Nanobody swaps against the type III secretion system chaperone from Aquibium

The target is a type III secretion system chaperone from Aquibium, with this sequence: MRDVREALEALKDLTGLPQLSFDAKGRAEIVAQEALAVYLVRVSDTVMEIAAHVAGDRRQPTDDELRHLLRANADCGDSDARFALDIAGAPFLCQRVDVTSTGPGDLDRVLLDFIRLVSRLRQGEKGRQP
The binder is a nanobody, and the starting sequence is: QVQLQESGGGLVQAGGSLRLSCAASGRTSDIFAMGWFRQAPGKEREFVAAISIDFGKTKYVDSVKGRFTISRDNSKNTVYLEMNSLKPEDTAVYYCGAKEEPTAHIDRIELYDYWGQGTQVTVSS

Computed backbone of the complex, before any changes:
């Protein structure tokens, strides 16, 4: 695709959100699976970032959990997704996409795989919080 | 690896209502969209309605818009088709389908990977 605006247009059809647009700060939001907020961020004219929090309550991770996240970053395999902390210390998953090397069908798959990975991580989080 | 089981078909008078259910089992985490298709005697199977699982996007064939509603219970991997104001032309075997590939084209029968065995809907005049 030529740029991030064309990439966002392609995602409107997949998501069924015809009013999806970047705000003044270059952010757009999708809600998937009823309650999962996924942010699309224009990093540049050609790079989009996809991001979502991996804990539903945005709680602070323990030291052991942080070590696990850092090890997961090192072992990412085929995934370009990485864990990070927001300014409040809550963990989120993010993935940058160069849209110039990505077709519309490929972007659809990247977004869906990202959403489902975050959903699995949030399900595992609930299992750890008896 | 995905099994689909339809239920809720039957005989109903014109103007009546039915609710179809399709329960998915097996590797349901791979499903992107589920849909309803129907086949009247002597006709090819045609698209009726579909819903994407992650985004809730719906699509309907024009002849059922305003009368039929598709919905999904995400916790149960089940989709529903609420059929209101039924007409004799709606008489058909209704099939549930599921597709894995994430595309905007959730209404294209050739893109569906799994099928149920169908449930008969008969609308008497």
């Amino acid at each position: 695709m030529r740029d991030v605006r064309e990439a966002l247009e392609a995602l409107k059809d997949l998501t069924g959100l015809p009013q999806l647009s970047f705000d003044a700060k270059g952010r757009a939001e999708i809600v998937a699976q009823e309650a999962l907020a996924v942010y699309l961020v224009r990093v540049s004219d050609t790079v989009m970032e996809i991001a979502a929090h991996v804990a539903g309550d945005r709680r602070q991770p323990t030291d052991d959990e942080l070590r696990h996240l850092l090890r997961a970053n090192a072992d990412c395999g085929d995934s370009d997704a990485r864990f990070a902390l927001d300014i409040a210390g809550a963990p989120f998953l993010c993935q940058r996409v160069d849209v110039t090397s990505t077709g519309p069908g490929d972007l659809d798959r990247v977004l869906l795989d990202f959403i489902r990975l975050v959903s699995r991580l949030r399900q595992g989080e609930k299992g750890r919080q008896p | 690896q995905v099994q689909l089981q339809e239920s809720g078909g039957g005989l109903v008078q014109a103007g009546g209502s039915l609710r179809l259910s399709c329960a998915a089992s097996g590797r349901t985490s791979d499903i992107f969209a589920m849909g309803w298709f129907r086949q009247a005697p002597g006709k090819e199977r045609e698209f009726v309605a579909a819903i994407s699982i992650d985004f809730g996007k719906t699509k309907y064939v024009d002849s059922v818009k305003g009368r039929f509603t598709i919905s999904r219970d995400n916790s149960k991997n089940t989709v529903y088709l609420e059929m209101n104001s039924l007409k004799p032309e709606d008489t058909a075997v209704y099939y549930c389908g599921a597709k894995e590939e994430p595309t905007a084209h959730i209404d294209r029968i050739e893109l569906y990977d799994y099928w149920g065995q169908g449930t008969q809907v008969t609308v008497s005049s």
Every structure and every binding effect described here is computed; nothing has been measured at the bench. Residues are numbered sequentially along each chain.

The Asp30Ser variant is predicted to show reduced binding to the target. Asp30 sits in the binder's first loop (CDR1), where it makes only slight contact with the target's Arg116. The model doesn't settle on a reliable placement for the mutant, so there are no new contacts to read. Serine is smaller and uncharged, so one plausible cost is the loss of a negative charge near a positive arginine. The parent sequence stays as it was, with Asp30.

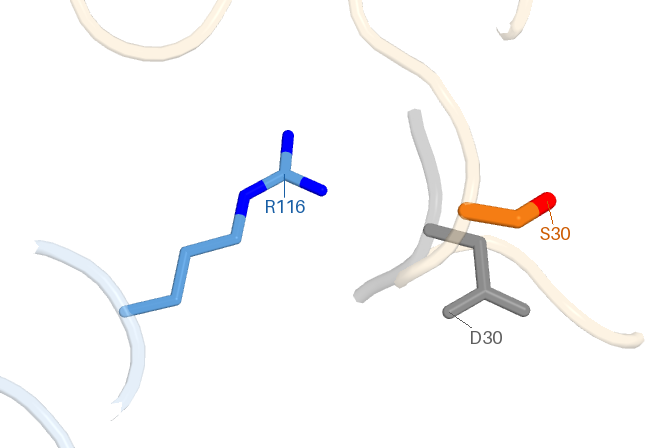
Close-up of Asp30Ser beside the target's Arg116, with the old side chain in gray, the new one in orange and the target in blue. Throughout, dashed lines are the polar contacts of just the one model drawn; the discussion ignores those that don't recur across predictions.

Seemingly, the predicted affinity of the Asp54Glu + Asp113Glu variant, compared with that of the parent sequence, is higher. Residue 54 is in CDR2. As aspartate it pairs by charge with the target's Arg116, bonds to the target's Gln33 through both backbone and side chain, and packs against Gln33 and Leu112. Glutamate keeps the charge pair, the backbone bond and the Leu112 contact, but gives up the side-chain bond to Gln33. The binder's Asn74 now makes a hydrogen bond to Gln33. Residue 113, in CDR3, has no steady target contact either way. Perhaps the longer acid suits Arg116 better, but the two swaps aren't separated. Both are carried forward.

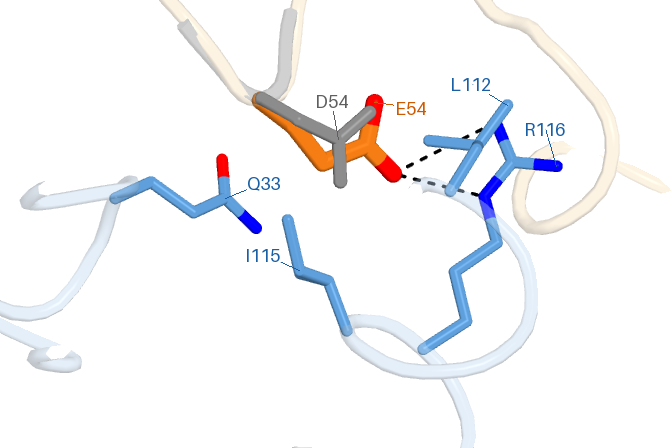
Close-up of Asp54Glu with the target's Gln33, Leu112, Ile115 and Arg116.

Let's talk about Glu101Arg. It is predicted to hurt binding to the target, and by a large margin. Glu101, in CDR3, forms a salt bridge with the target's Arg109. The swap replaces that negative side chain with a positive one, and the model finds no dependable position for the mutant. Losing an attractive charge pair, and setting arginine near arginine, is a likely part of the cost. The parent sequence keeps Glu101.

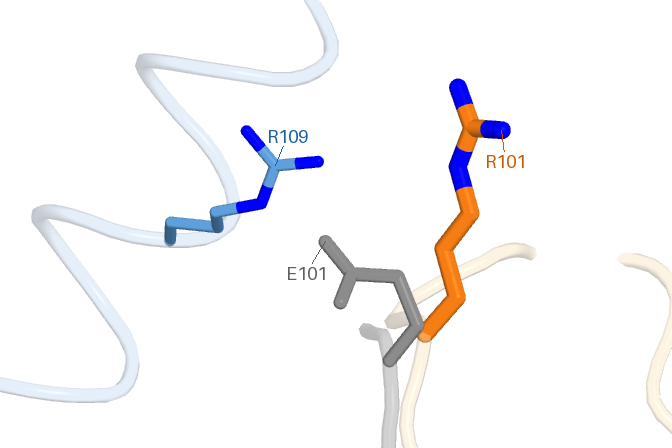
Close-up of Glu101Arg with the target's Arg109.

Binder with Ser29Asp + Glu54Tyr: predicted to be a far weaker hit than the parent sequence. Ser29, in CDR1, only grazes the target's Arg116. Glu54 does more, with its backbone bond to Gln33, its packing on Leu112 and its salt bridge to Arg116. The mutant's placement is too uncertain to show what Asp29 or Tyr54 would do instead. Tyrosine carries no negative charge to pair with Arg116, which may matter here, but the two swaps come together and neither can be blamed alone. Neither is kept.

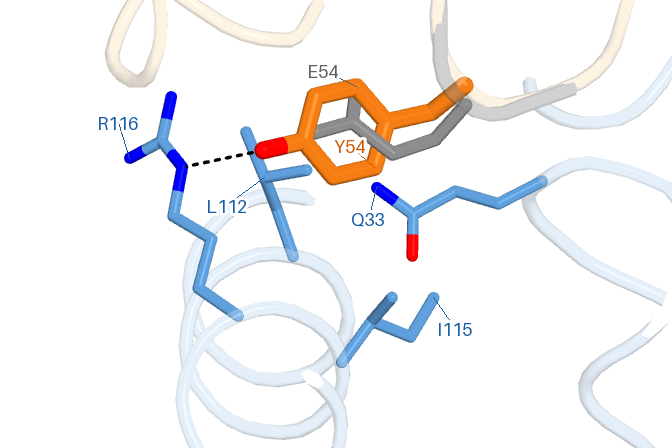
Close-up of Glu54Tyr with the target's Gln33, Leu112, Ile115 and Arg116.

Flag on Lys99Met + Glu101Arg: possible affinity gain, by prediction. Both residues are in CDR3. Lys99 has no steady contact with the target, and neither does Met99. Residue 101 trades its salt bridge with the target's Arg109 for a light touch on the same residue. The contacts alone don't explain a gain. Glu101Arg by itself is predicted to be far worse, so Met99 evidently changes how Arg101 is tolerated. One possibility is that removing the positive lysine eases crowding of like charges, though Lys99Met is not tested alone. Both swaps join the parent sequence.

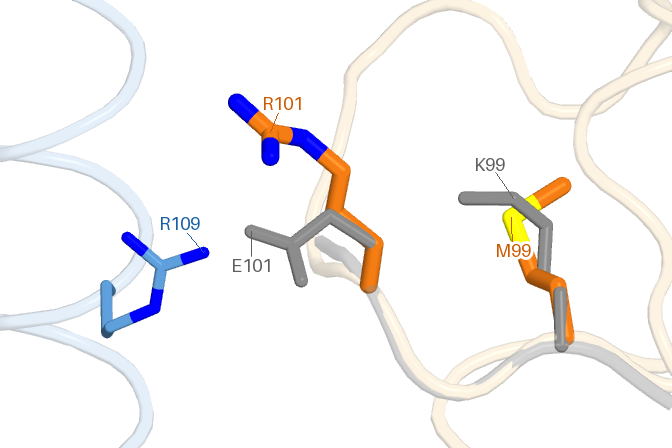
Close-up of Glu101Arg and Lys99Met with the target's Arg109.

Annotation for the binder: Lys57Val is predicted to make it bind the target better. Lys57 is in CDR2, where its side chain bonds to the backbone of the target's Asp13 and packs on Asp13, Thr15 and Gly16. Valine keeps only the packing on Thr15. On a count of contacts this looks like a loss, so the contacts don't account for the result. A reasonable inference is that a small, greasy side chain sits against this loop without the cost of stripping water from a charged lysine. Val57 is carried forward.

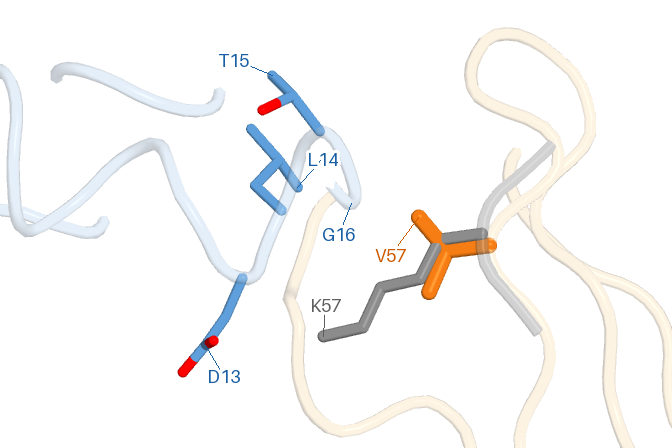
Close-up of Lys57Val with the target's Asp13, Leu14, Thr15 and Gly16.

The Glu54Phe + Val57Met variant is predicted to show strongly reduced binding to the target. In the parent sequence, Glu54 holds the target's Arg116 through a salt bridge and Val57 rests on Thr15. The model gives no trustworthy placement for either new side chain. Phenylalanine can't form a salt bridge, which probably costs something beside Arg116. Methionine is longer and more flexible than valine, but its share of the loss can't be told from this pair. The parent sequence is unchanged.

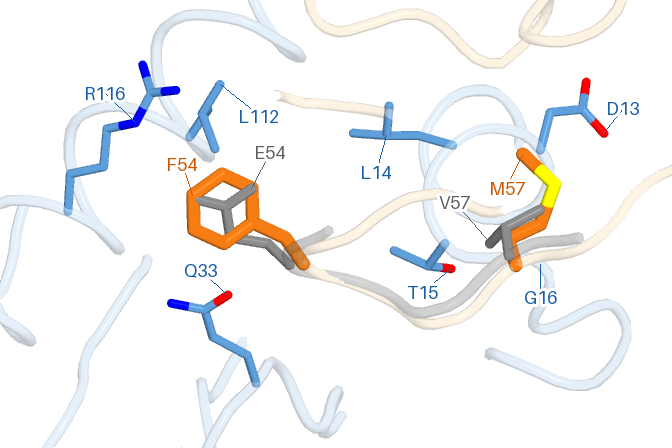
Close-up of Glu54Phe and Val57Met with the target's Asp13, Leu14, Thr15, Gly16, Gln33, Leu112 and Arg116.

Seemingly, the predicted affinity of the Asp30Glu + Val57Pro variant, compared with that of the parent sequence, is much lower. Glu30 touches the target's Arg116 as lightly as Asp30 does, and it keeps the negative charge. Pro57 still packs on Thr15 and adds Gly16. Nothing in these contacts explains so large a drop. Proline restricts the backbone, so it may strain CDR2, but that is a guess, and the pair doesn't show which swap does the harm. Asp30 and Val57 both stay.

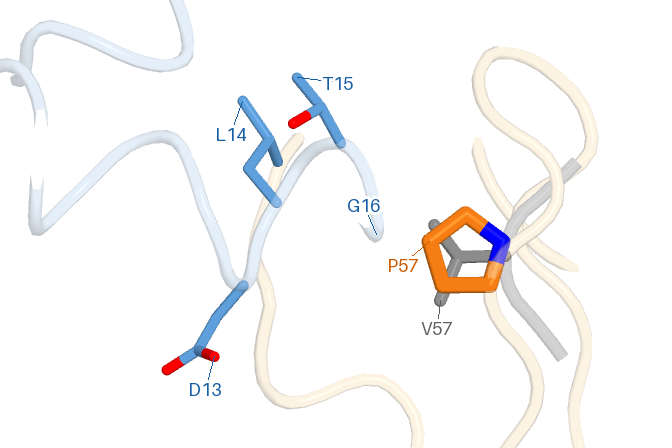
Close-up of Val57Pro with the target's Asp13, Leu14, Thr15 and Gly16.

Let's talk about Glu54Tyr + Glu113Asp. It is predicted to hurt binding to the target. This time the modelled Tyr54 can be read. It keeps the backbone bond to the target's Gln33, packs on Gln33, Leu112, Ile115 and Arg116, and makes a hydrogen bond to Arg116. What it lacks is the salt bridge that Glu54 makes. The backbone bond to Arg116 also moves from the binder's Ile31 to Ser29. Residue 113 has no steady contact before or after. The likely reading is that the wider packing doesn't repay the lost charge pair. The parent sequence keeps Glu54 and Glu113.

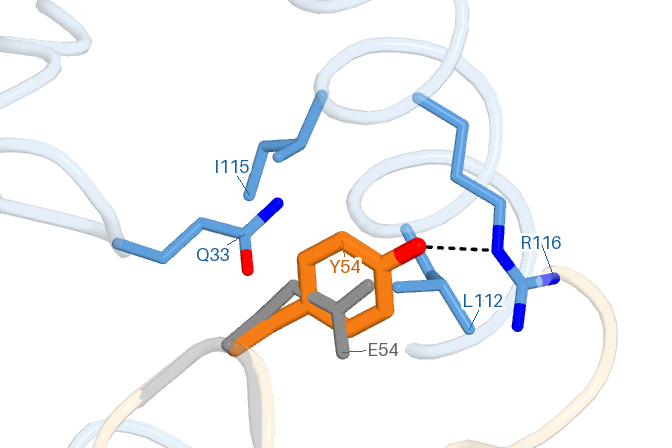
Close-up of Glu54Tyr with the target's Gln33, Leu112, Ile115 and Arg116.

Binder with Ser29Thr: predicted to be a comparable hit to the parent sequence. Ser29 lies at the edge of the interface and makes only slight contact with the target's Arg116. Threonine adds one methyl group, keeps the hydroxyl and touches Arg116 just as lightly. A small change at a marginal contact would be expected to matter little. With no gain to carry forward, Ser29 remains.

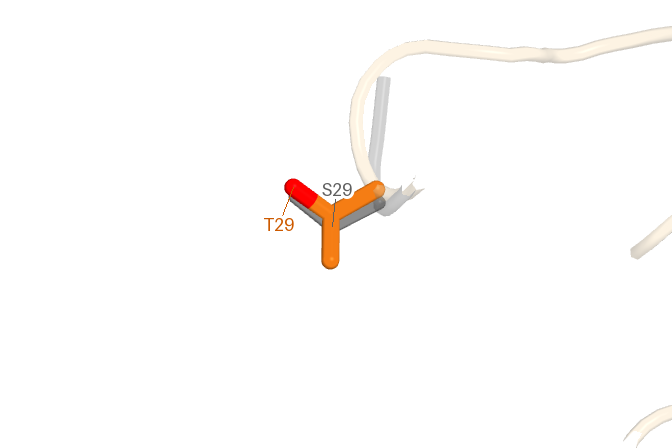
Close-up of Ser29Thr, where no target residue is close enough to be drawn.

Flag on Glu54Asp + Val57Tyr: possible affinity loss, predicted to be large. Asp54 keeps the salt bridge to the target's Arg116 and the packing on Leu112, and adds a side-chain bond to Gln33. Tyr57 bonds through its side chain to the backbone of Leu14 and packs on Leu14, Thr15 and Gly16. Meanwhile the binder's Phe55 loses its contact with Leu111. The local contacts are richer, yet the prediction is far worse. The bulk of tyrosine may disturb its neighbor Phe55, though the pair leaves this open. Neither swap is kept.

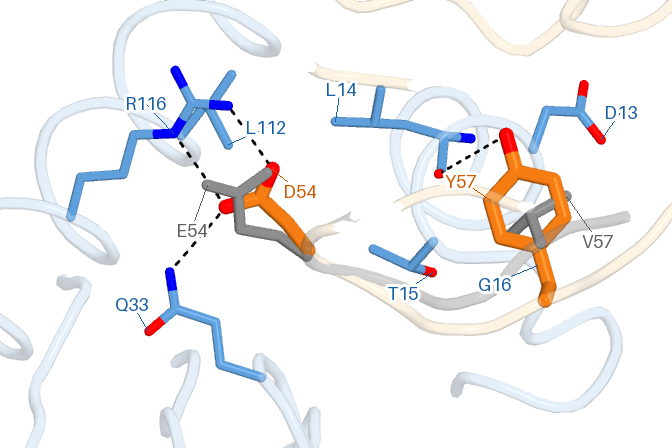
Close-up of Glu54Asp and Val57Tyr with the target's Asp13, Leu14, Thr15, Gly16, Gln33, Leu112 and Arg116.

Annotation for the binder: Phe55Leu is predicted to make it bind the target much worse. Phe55, in CDR2, packs on the target's Leu14, Thr15, Ile30, Leu111 and Ile115. Leucine reaches only Leu14. Here the contacts and the outcome agree. Leucine is still hydrophobic, so greasiness alone isn't enough, and the smaller side chain probably leaves much of this pocket unfilled. The parent sequence keeps Phe55.

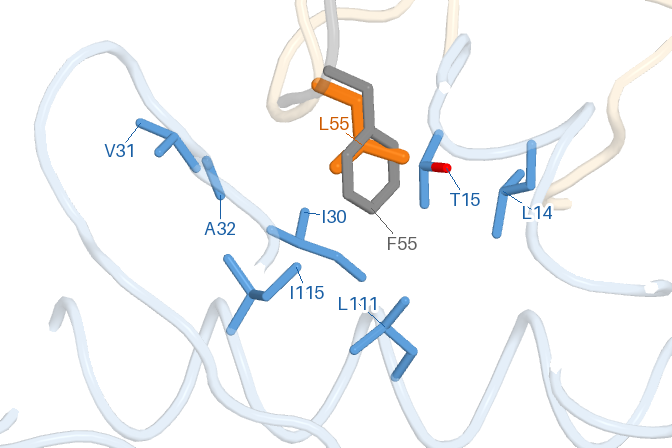
Close-up of Phe55Leu with the target's Leu14, Thr15, Ile30, Val31, Ala32, Leu111 and Ile115.

The Ala104Ser variant is predicted to show essentially unchanged binding to the target. Ala104, in CDR3, packs on the target's Asp13, and Ser104 does the same. The side chains are close in size, and the added hydroxyl makes no new bond to the target, which fits the flat result. Ala104 stays.

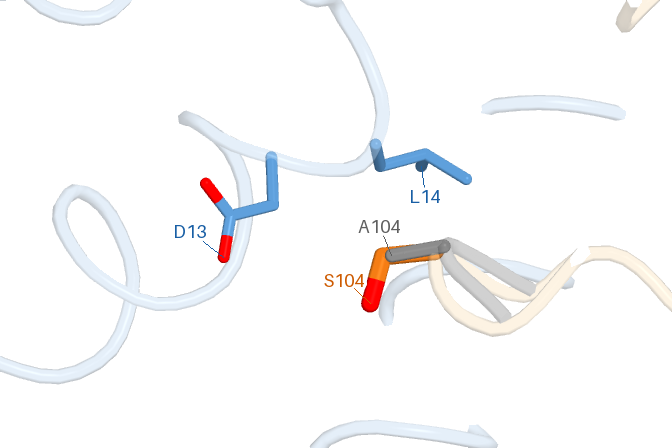
Close-up of Ala104Ser with the target's Asp13 and Leu14.

Seemingly, the predicted affinity of the Phe32Asp + Pro102Asn variant, compared with that of the parent sequence, is much lower. Phe32, in CDR1, packs on the target's Leu14 and Leu112, while Pro102, in CDR3, packs on Asp108, Arg109 and Leu112. Asp32 instead forms a salt bridge with Arg116, but Glu54 loses its own, and Asn102 has no steady contact. Phe55 also lets go of Leu111, and the binder's Arg101 now packs on Arg109 despite their like charges. The loss of hydrophobic packing on Leu112 is a likely cause, shared between the two swaps. Both original residues stay.

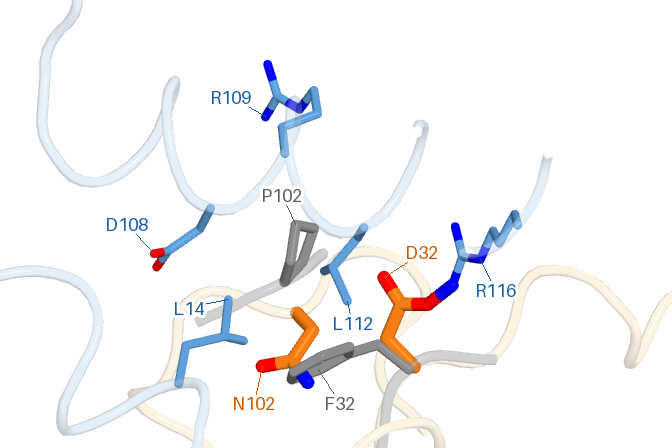
Close-up of Pro102Asn and Phe32Asp with the target's Leu14, Asp108, Arg109, Leu112 and Arg116.

Let's talk about Glu54Phe + Val57Lys. It is predicted to hurt binding to the target badly. The swap at 57 restores the lysine of the starting sequence, while the one at 54 removes the acid that pairs with the target's Arg116. The model offers no reliable placement for either side chain. Losing that charge pair is again a plausible cost, and the return of lysine may add to it, but the shares can't be separated. The parent sequence stands.

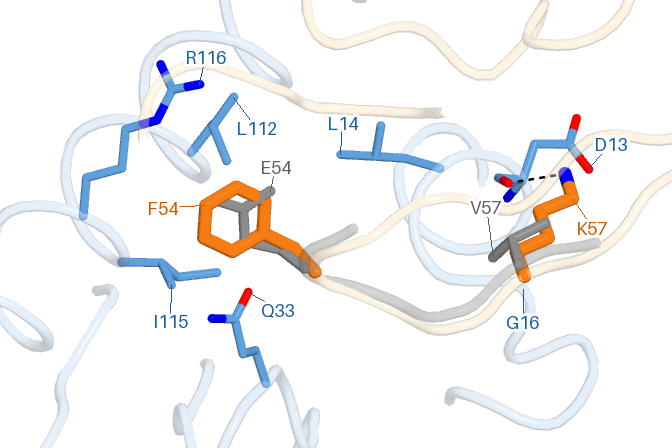
Close-up of Glu54Phe and Val57Lys with the target's Asp13, Leu14, Gly16, Gln33, Leu112, Ile115 and Arg116.

The best design overall carries Asp54Glu, Lys57Val, Lys99Met, Glu101Arg and Asp113Glu, and is predicted to bind far better than the starting sequence: QVQLQESGGGLVQAGGSLRLSCAASGRTSDIFAMGWFRQAPGKEREFVAAISIEFGVTKYVDSVKGRFTISRDNSKNTVYLEMNSLKPEDTAVYYCGAMERPTAHIDRIELYEYWGQGTQVTVSS

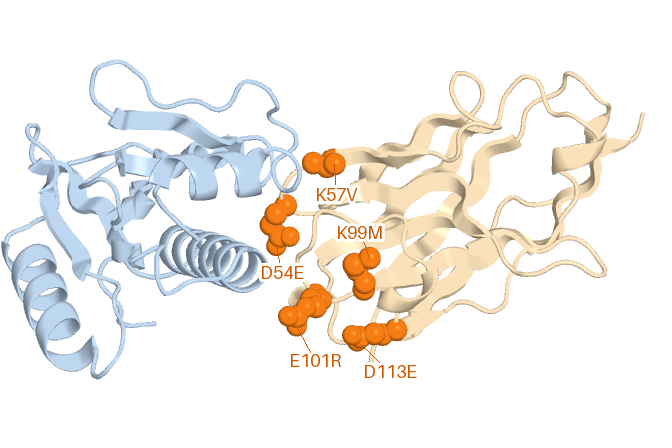
The whole complex, with the target in pale blue, the binder in pale orange and the side chains that differ from the start as orange spheres.

For this target, the predictions favor a binder whose CDR2 carries most of the interface. Position 54 wants an acid to pair with the target's Arg116. Glutamate looks preferable to aspartate, though those two were only compared alongside other swaps. Tyrosine and phenylalanine there do worse in every pairing tried. Position 55 wants a full phenylalanine to fill the pocket around Leu14, Ile30, Leu111 and Ile115, and leucine is too little. Position 57 favors a small hydrophobic valine over lysine, while methionine, proline and tyrosine appear only in pairs that fare much worse, so their own effects stay uncertain.

Around that core, Phe32 and Pro102 supply hydrophobic packing on Leu112, and replacing both with polar residues is a poor bet. Asp30 is better kept than turned into serine. Arg101 is favored only with Met99 beside it, so those two are best moved together. Positions 29 and 104 tolerate a small polar side chain, threonine and serine respectively, without gaining from it. Above all, extra contacts are not a reliable guide here: several mutants add them and are still predicted to bind worse.